Researcher: A methionine lies amid the phenylalanines, isoleucines and glycines of a mostly helical site on our target, a DUF2939 domain-containing protein from Methylobacter.

The target sequence is: MKILAGSLLVLAVIARSYFSPSLFMTEFREVLFEKGPGHLTAYIDFEKLKTNTKAAISANIGQIAQPSNPFFRMGAAIGNQMFGSIIDTGTTPEVVKVILTSKGKNQEKPEGMFAYDFQYVDFNKVRVNFDDDTVITLERTGYSSWMIVAIEKTG

The starting minibinder, 94 residues long, is: MKKKKKSLKKEKDDLLDIIKESLEEFKNDYKKFLKNFYKVGEKFDDAESPEEIREAIKDARETIKEFLKIYREVLKDYRKRLRELIEIQREIEE

Predicted starting complex, target first:
């Protein structure tokens, strides 16, 4: 009896930890739609969001084979700095709130452990389908705790 | 009240589309800048005379100047549109 009860408790803890991304996203969604943008800093790592956004856009733009001379390197550095400045300007709690709430919530509010479809990239990183055109990447900060580190629009 | 909120949401969506299109255009301008600087690098590598080196340096300067002009205008418009977007959102939430 005690061995069976202990085994069930361990399974419950593991299940809660495994589905904690969906629980995090449920809480984030409530804050996103119901509270001011200042509350988003508890859920979003804006420095990592900026860094990851710059990296994703640089990869999307692509690079062709390039000469290794100083003029090209200088041009790329200048362009990356200017492009990065545009990204930094738009990566704020106020703007993120507008972007993430723009498609609305035309249906039932998702709740609980099964509310969101998510996919573990590895133990510490999860991709969550936030809506039809938005994927949010979570990074683990503890046993069942997460932070948003990337937001990708697919439209 | 319901009509005003619907109108504000449409205004927000229209502004988001304008911002998205402007950023996509800037991404294309950035890609052109990189390609032009790639060509400047090739011209520099292939240069066989002081005159050809000076021409490559001139092309580099002109390429930067052109992109800087685009960047200044895009940043100015982007800041203005972001302020408008945030204000519309505040009005919707009131």
């Amino acid at each position: 009896m005690k061995i069976l009860a202990g085994s069930l408790l361990v399974l419950a803890v593991i299940a809660r930890s495994y589905f904690s991304p969906s629980l995090f996203m449920t809480e984030f969604r409530e804050v996103l739609f119901e509270k001011g943008p200042g509350h988003l800093t508890a859920y979003i790592d804006f420095e990592k969001l900026k860094t990851n956004t710059k990296a994703a856009i640089s990869a999307n733009i692509g690079q062709i084979a390039q000469p290794s001379n100083p003029f090209f390197r200088m041009g790329a550095a200048i362009g990356n700095q200017m492009f990065g400045s545009i990204i930094d300007t738009g990566t704020t709690p106020e703007v993120v709130k507008v972007i993430l709430t723009s498609k609305g919530k035309n249906q039932e509010k998702p709740e609980g452990m099964f509310a969101y479809d998510f996919q573990y990239v590895d133990f510490n990183k999860v991709r969550v389908n936030f809506d039809d055109d938005t994927v949010i990447t979570l990074e683990r900060t503890g046993y069942s705790s997460w932070m948003i580190v990337a937001i990708e629009k697919t439209g | 009240m319901k009509k005003k909120k619907k109108s504000l949401k449409k205004e927000k969506d229209d502004l988001l589309d304008i911002i998205k299109e402007s950023l996509e255009e800037f991404k294309n301008d950035y890609k052109k800048f990189l390609k032009n600087f790639y060509k400047v690098g090739e011209k520099f590598d292939d240069a066989e005379s002081p005159e050809e080196i000076r021409e490559a340096i001139k092309d580099a300067r002109e390429t930067i100047k052109e992109f800087l002009k685009i960047y200044r205008e895009v940043l100015k418009d982007y800041r203005k549109r972001l302020r408008e977007l945030i204000e519309i959102q505040r009005e919707i939430e009131e």

Modeller: That is the target's Met82, and the binder lays two helices across the surface around it. Every structure and change in binding here is computed, not measured.

Researcher: Is the L75I+L85F candidate worse at binding than our baseline, the starting design?

Modeller: Yes, it is predicted to be worse. On the binder's second helix, Ile75 still meets target Ile86, and Phe85 adds target Ile99 to Val98. But binder Lys12, Lys27 and Leu34 each lose a contact. The new shapes may unsettle the fit, though neither edit can be singled out. The baseline stays.

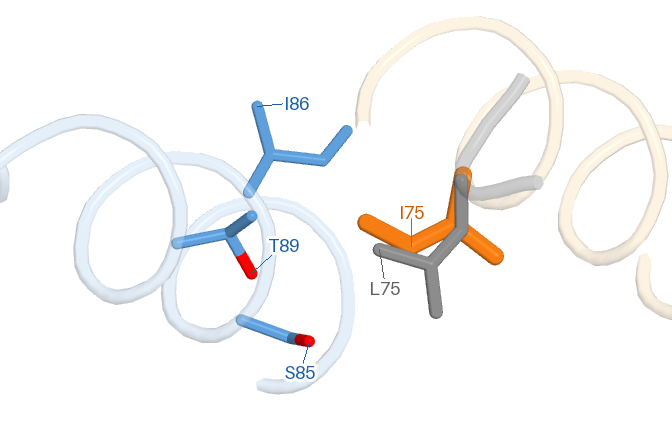
L75I near target Ser85, Ile86 and Thr89, with the old side chain gray, the new one orange and target residues blue. Dashes in these pictures mark polar contacts in a single prediction; a bond that most other predictions lack is treated as absent in the text.

Researcher: What does Y30V+Y38S do to complex formation?

Modeller: It is predicted to leave it about the same. On the first helix, Val30 keeps target Ile61 and Gly79 but loses Asn80 and Phe83. Ser38 trades broad aromatic packing for a backbone hydrogen bond with target Asn69. New contacts from binder Lys27, Lys31 and Phe33 may compensate. Neither edit is kept.

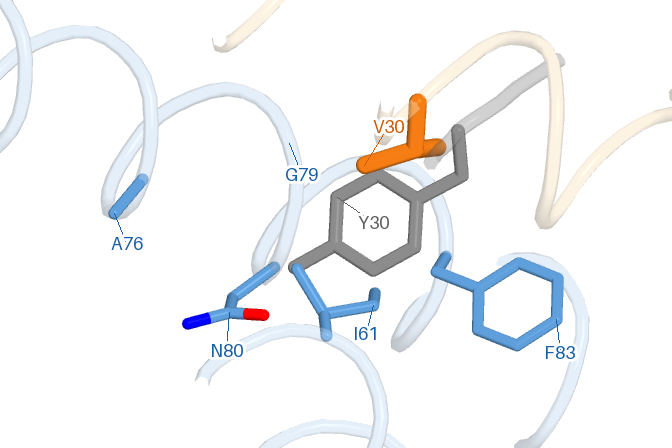
Y30V beside target Ile61, Gly79, Asn80 and Phe83.

Researcher: What happens to binding with K20M+R79N?

Modeller: It likely stays put. Binder Lys20 only grazes target Gly155, whereas Met20 rests against target Ile99. Position 79 hardly reaches target Thr89 either way. Binder Asp13 and Asp17 also engage target Lys103, yet the added contacts bring no evident benefit, and the baseline stands.

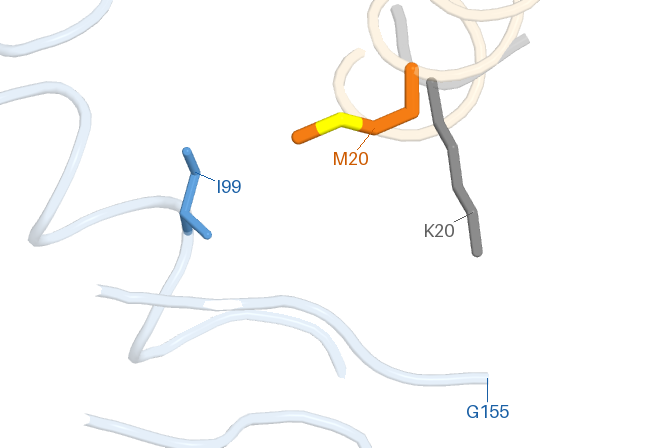
K20M with target Ile99 and Gly155.

Researcher: Would K31W+F44W bind better or worse than the baseline?

Modeller: Neither; the prediction is about the same. Trp31 keeps target Ile61 and adds Ile64, while Trp44 meets target Phe71 as the phenylalanine does. Binder Val40 gains a contact and Lys27 loses a hydrogen bond. The larger rings seem mostly to repeat existing packing, and are dropped.

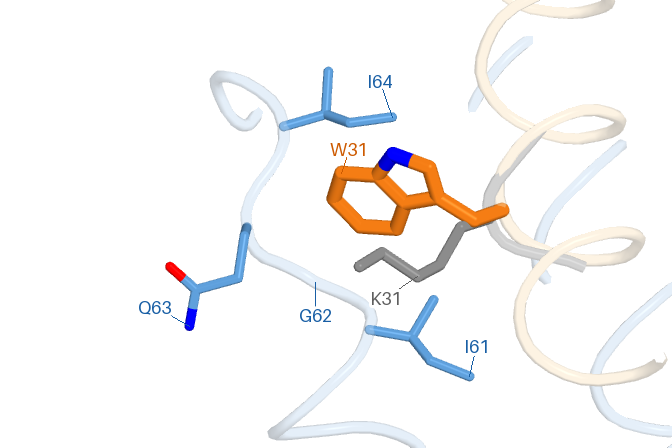
K31W alongside target Ile61 through Ile64.

Researcher: If F37W+F44M were the only difference, would binding remain the same?

Modeller: Yes, it is expected to. Both positions switch from target Phe71 to Phe72, whose backbone forms a hydrogen bond with Trp37. Binder Tyr38 meanwhile loses that same phenylalanine. This looks like an even exchange, so the baseline is unchanged.

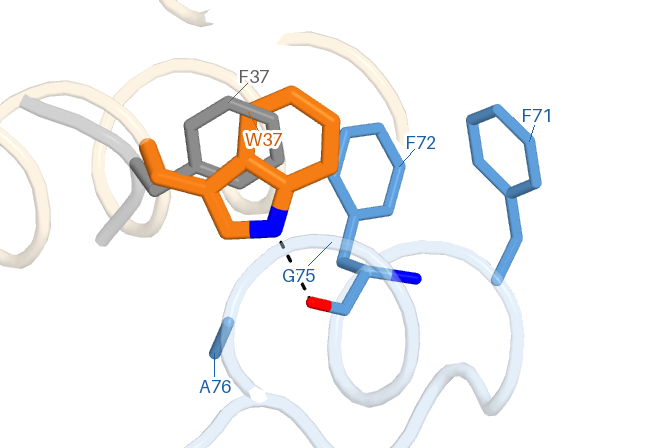
F37W among target Phe71, Phe72, Gly75 and Ala76.

Researcher: Could G41I+L85I give a tighter hold?

Modeller: No, the predicted hold is far looser, and the binder sits differently. Gly41's backbone hydrogen bond to target Asn69 disappears, and Ile41 finds no lasting partner. Position 85 moves from target Val98 to Phe71. Isoleucine branches close to the backbone, which may fit poorly at either spot. Both edits are discarded.

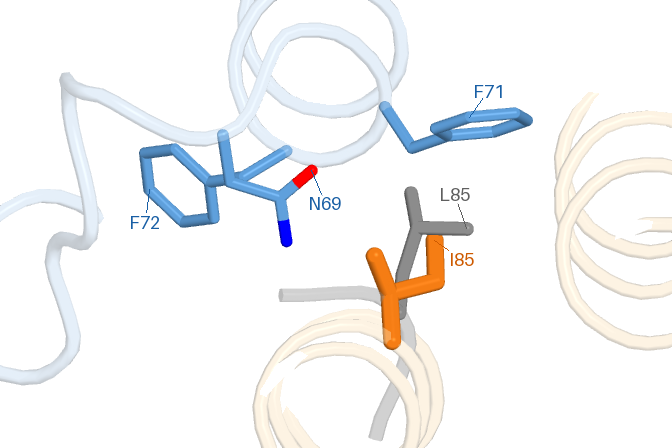
L85I near target Asn69, Phe71 and Phe72, with the old binder laid onto the new pose.

Researcher: Is K27F+G41W worse at binding than the baseline?

Modeller: No, it is predicted to be better. Phe27 gives up the lysine's hydrogen bond to target Asn60 and sets a ring against target Phe83. Trp41 replaces the backbone bond to target Asn69 with packing against Phe71. Pairing aromatic rings plausibly buries these oily target side chains, although this candidate cannot divide the credit. Both edits enter the baseline.

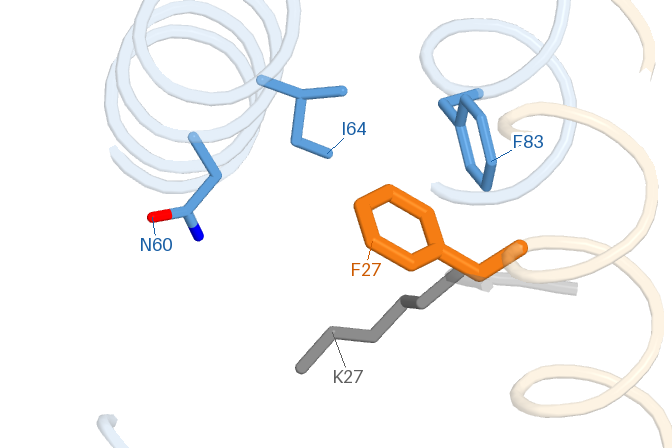
K27F with target Asn60, Ile64 and Phe83.

Researcher: How does the reversal F27K affect complex formation?

Modeller: Complex formation is predicted to be disfavoured. Lys27 touches target Ile61 and Phe83, but binder Tyr30 loses its packing against target Gly75. Because Trp41 remains, this isolates a contribution from Phe27. A ring probably suits this nonpolar patch better than a flexible, charged chain. Phe27 stays.

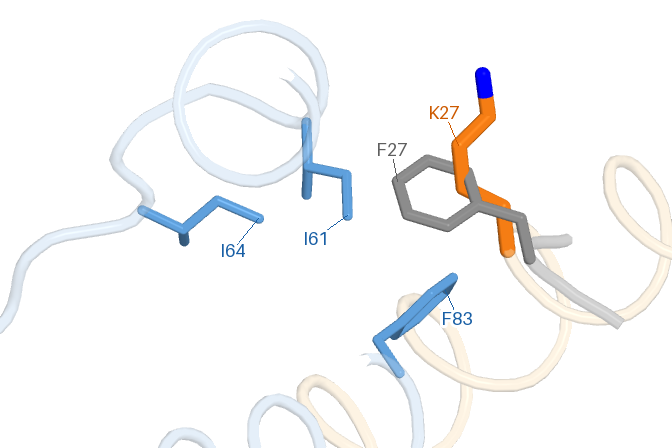
F27K beside target Ile61, Ile64 and Phe83.

Researcher: What happens to binding with F33Y+L34N?

Modeller: It likely holds steady. Tyr33 draws back from target Ile78. Asn34 only brushes target Ile64 and Gly75, where leucine packs against both and Phe72. Binder Asp13 gains a hydrogen bond to target Lys103's backbone, but the contacts do not clearly explain the tolerance. Neither edit carries forward.

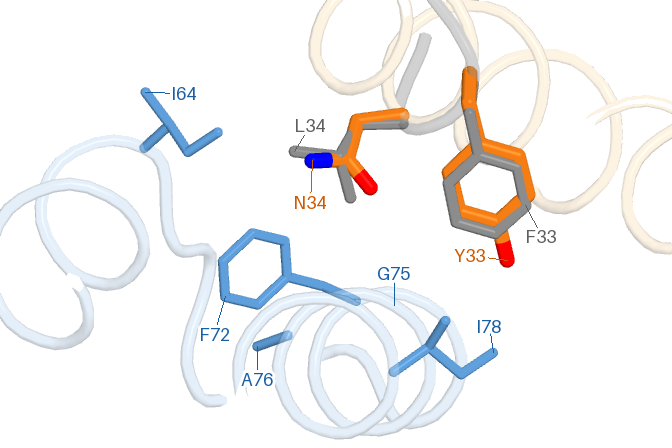
F33Y+L34N near target Ile64, Phe72, Gly75 and Ile78.

Researcher: Would D13E bind better or worse?

Modeller: About the same, as modelled. Asp13 skims target Ser102, and the longer glutamate merely skims Lys103 as well. The position seems too peripheral for the extra reach to matter. Asp13 remains.

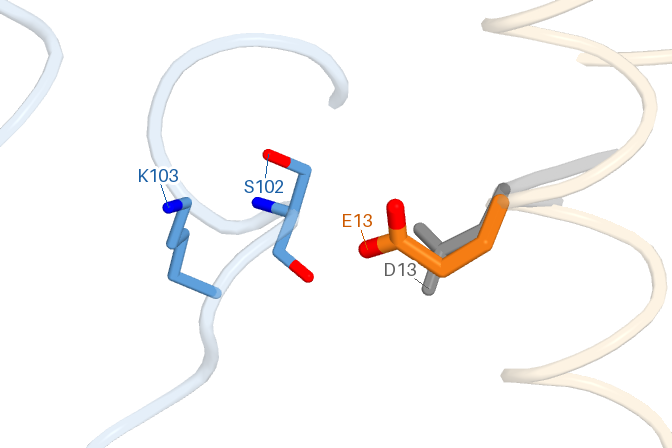
D13E with target Ser102 and Lys103.

Researcher: With Y78L+E93A as the only difference, would binding remain the same?

Modeller: No, it is predicted to fall sharply. Tyr78 spans target Ile86, Thr89 and Gly90, while leucine reaches only Thr89. Ala93 cannot make glutamate's salt bridge with target Lys97. Either loss could be responsible, and new contacts from binder Tyr30 and Leu75 do not make up for them. The baseline stands.

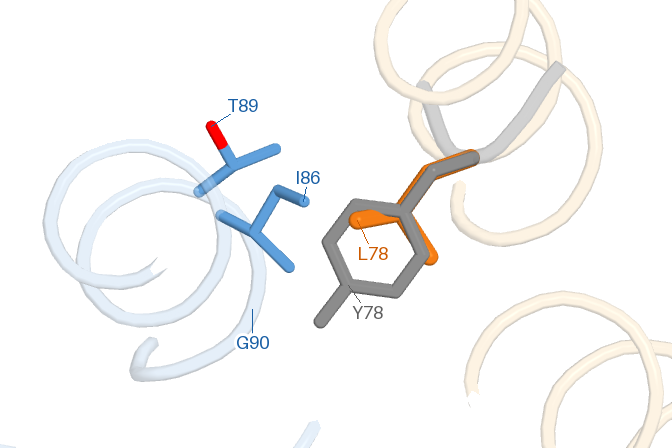
Y78L against target Ile86, Thr89 and Gly90.

Researcher: Could F37Y tighten the hold?

Modeller: No, a looser hold is predicted. The ring keeps target Phe71 but exchanges Met74 for Gly75. Binder Tyr30 loses its packing and hydrogen bond at target Gly75, bonding to Asn80 instead. The added hydroxyl may shift how the neighbouring rings sit. Phe37 is retained.

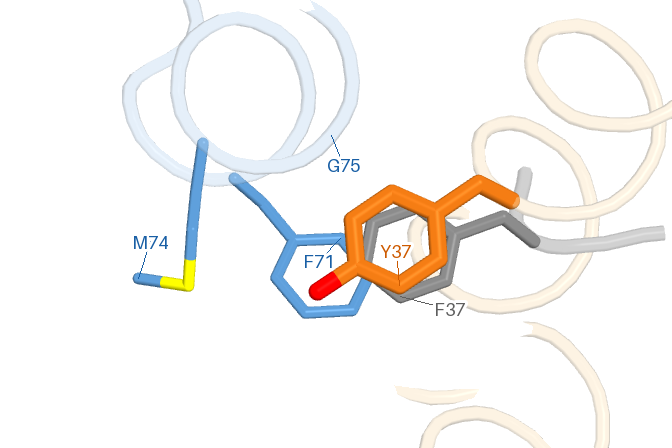
F37Y among target Phe71, Met74 and Gly75.

Researcher: Is Y30F worse at binding than the baseline?

Modeller: No, it is computed to be better. Phe30 keeps target Ile61, Gly75, Gly79 and Phe83, losing only the hydrogen bond to Gly75's backbone. Glycines leave a flat surface for a ring, and the hydroxyl's bond may not repay the cost of removing it from water. Y30F joins the baseline.

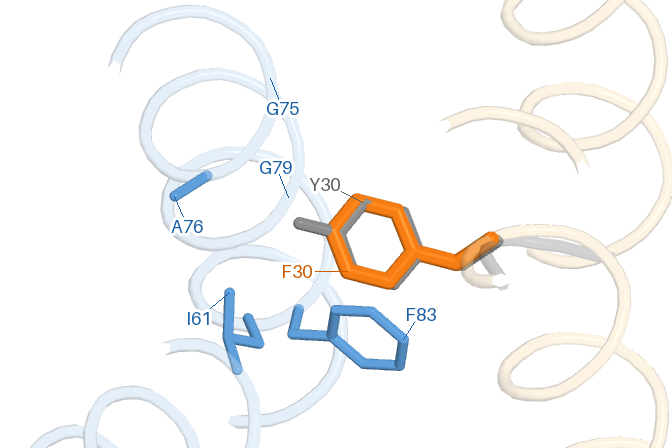
Y30F with target Ile61, Gly75, Gly79 and Phe83.

Researcher: What does K20Y do to complex formation?

Modeller: It is predicted to leave it unaffected. Lys20 scarcely reaches target Gly155, and Tyr20 makes only glancing contact with target Ile99 and Lys153. The ring apparently buries too little to help, and is not kept.

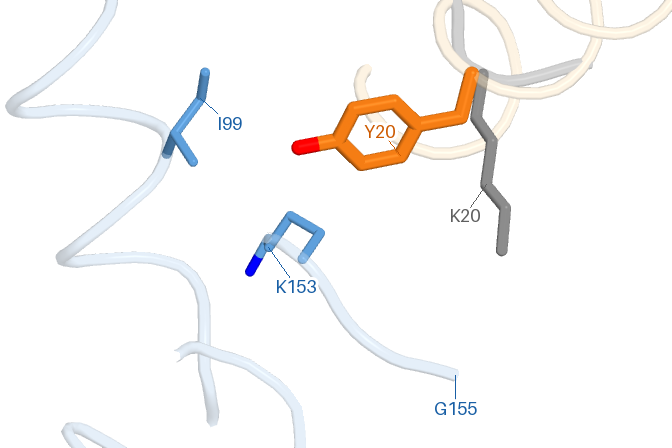
K20Y near target Ile99, Lys153 and Gly155.

Researcher: What happens to binding with F27Y+L34H?

Modeller: It likely goes down. Tyr27 keeps target Phe83 but loses Ile64, as does binder Lys31. His34 moves from target Gly75 to Ile64, Ala65 and Phe72. Despite added packing elsewhere, bringing polar groups to this oily surface may be costly, though the two effects cannot be separated. Both edits are dropped.

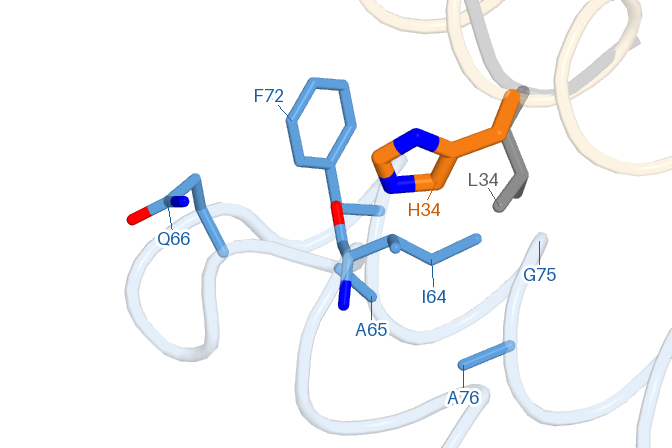
L34H beside target Ile64, Ala65, Phe72 and Gly75.

Researcher: Which design comes out best overall?

Modeller: The one carrying K27F+Y30F+G41W. It is predicted to bind better than the start, with a confidently modelled interface.

Its sequence is: MKKKKKSLKKEKDDLLDIIKESLEEFFNDFKKFLKNFYKVWEKFDDAESPEEIREAIKDARETIKEFLKIYREVLKDYRKRLRELIEIQREIEE

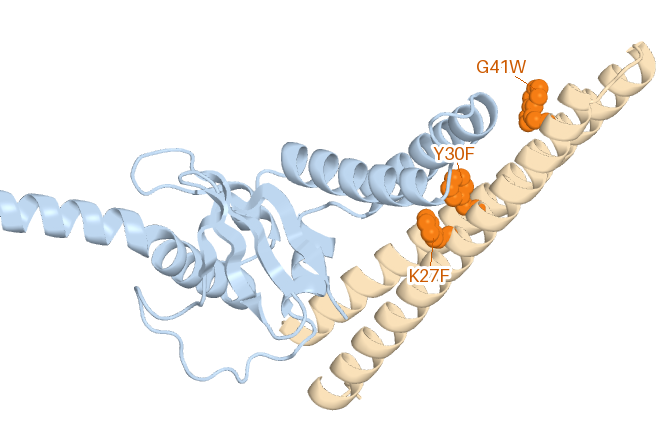
The final complex, with the target pale blue, the binder pale orange and the side chains changed by K27F+Y30F+G41W as orange spheres.

Researcher: What does this target want from a binder?

Modeller: The predictions favour largely nonpolar rings along the binder's first helix: Phe27 against target Ile64 and Phe83, Phe30 over target Gly75 and Gly79, and Phe37 by target Met74. Single edits support each, over lysine at 27 and tyrosine at 30 and 37. Binder Trp41 covers target Phe71, though its own contribution is not isolated.

On the second helix, Phe67, Leu68 and Tyr71 gather around target Met82, but no edit tests them. The predictions favour keeping the broad ring of Tyr78 over target Ile86, Thr89 and Gly90, together with acidic Glu93 opposite target Lys97. They also lean towards Leu85 by target Val98, since both candidates replacing it fare worse, each with a second edit.

They argue against adding hydroxyls to the rings at 30 and 37, and against the combinations F27Y+L34H and G41I+L85I. Edits at the binder's fringe positions 13, 20 and 79 change little, and extra contacts alone do not ensure better predicted binding.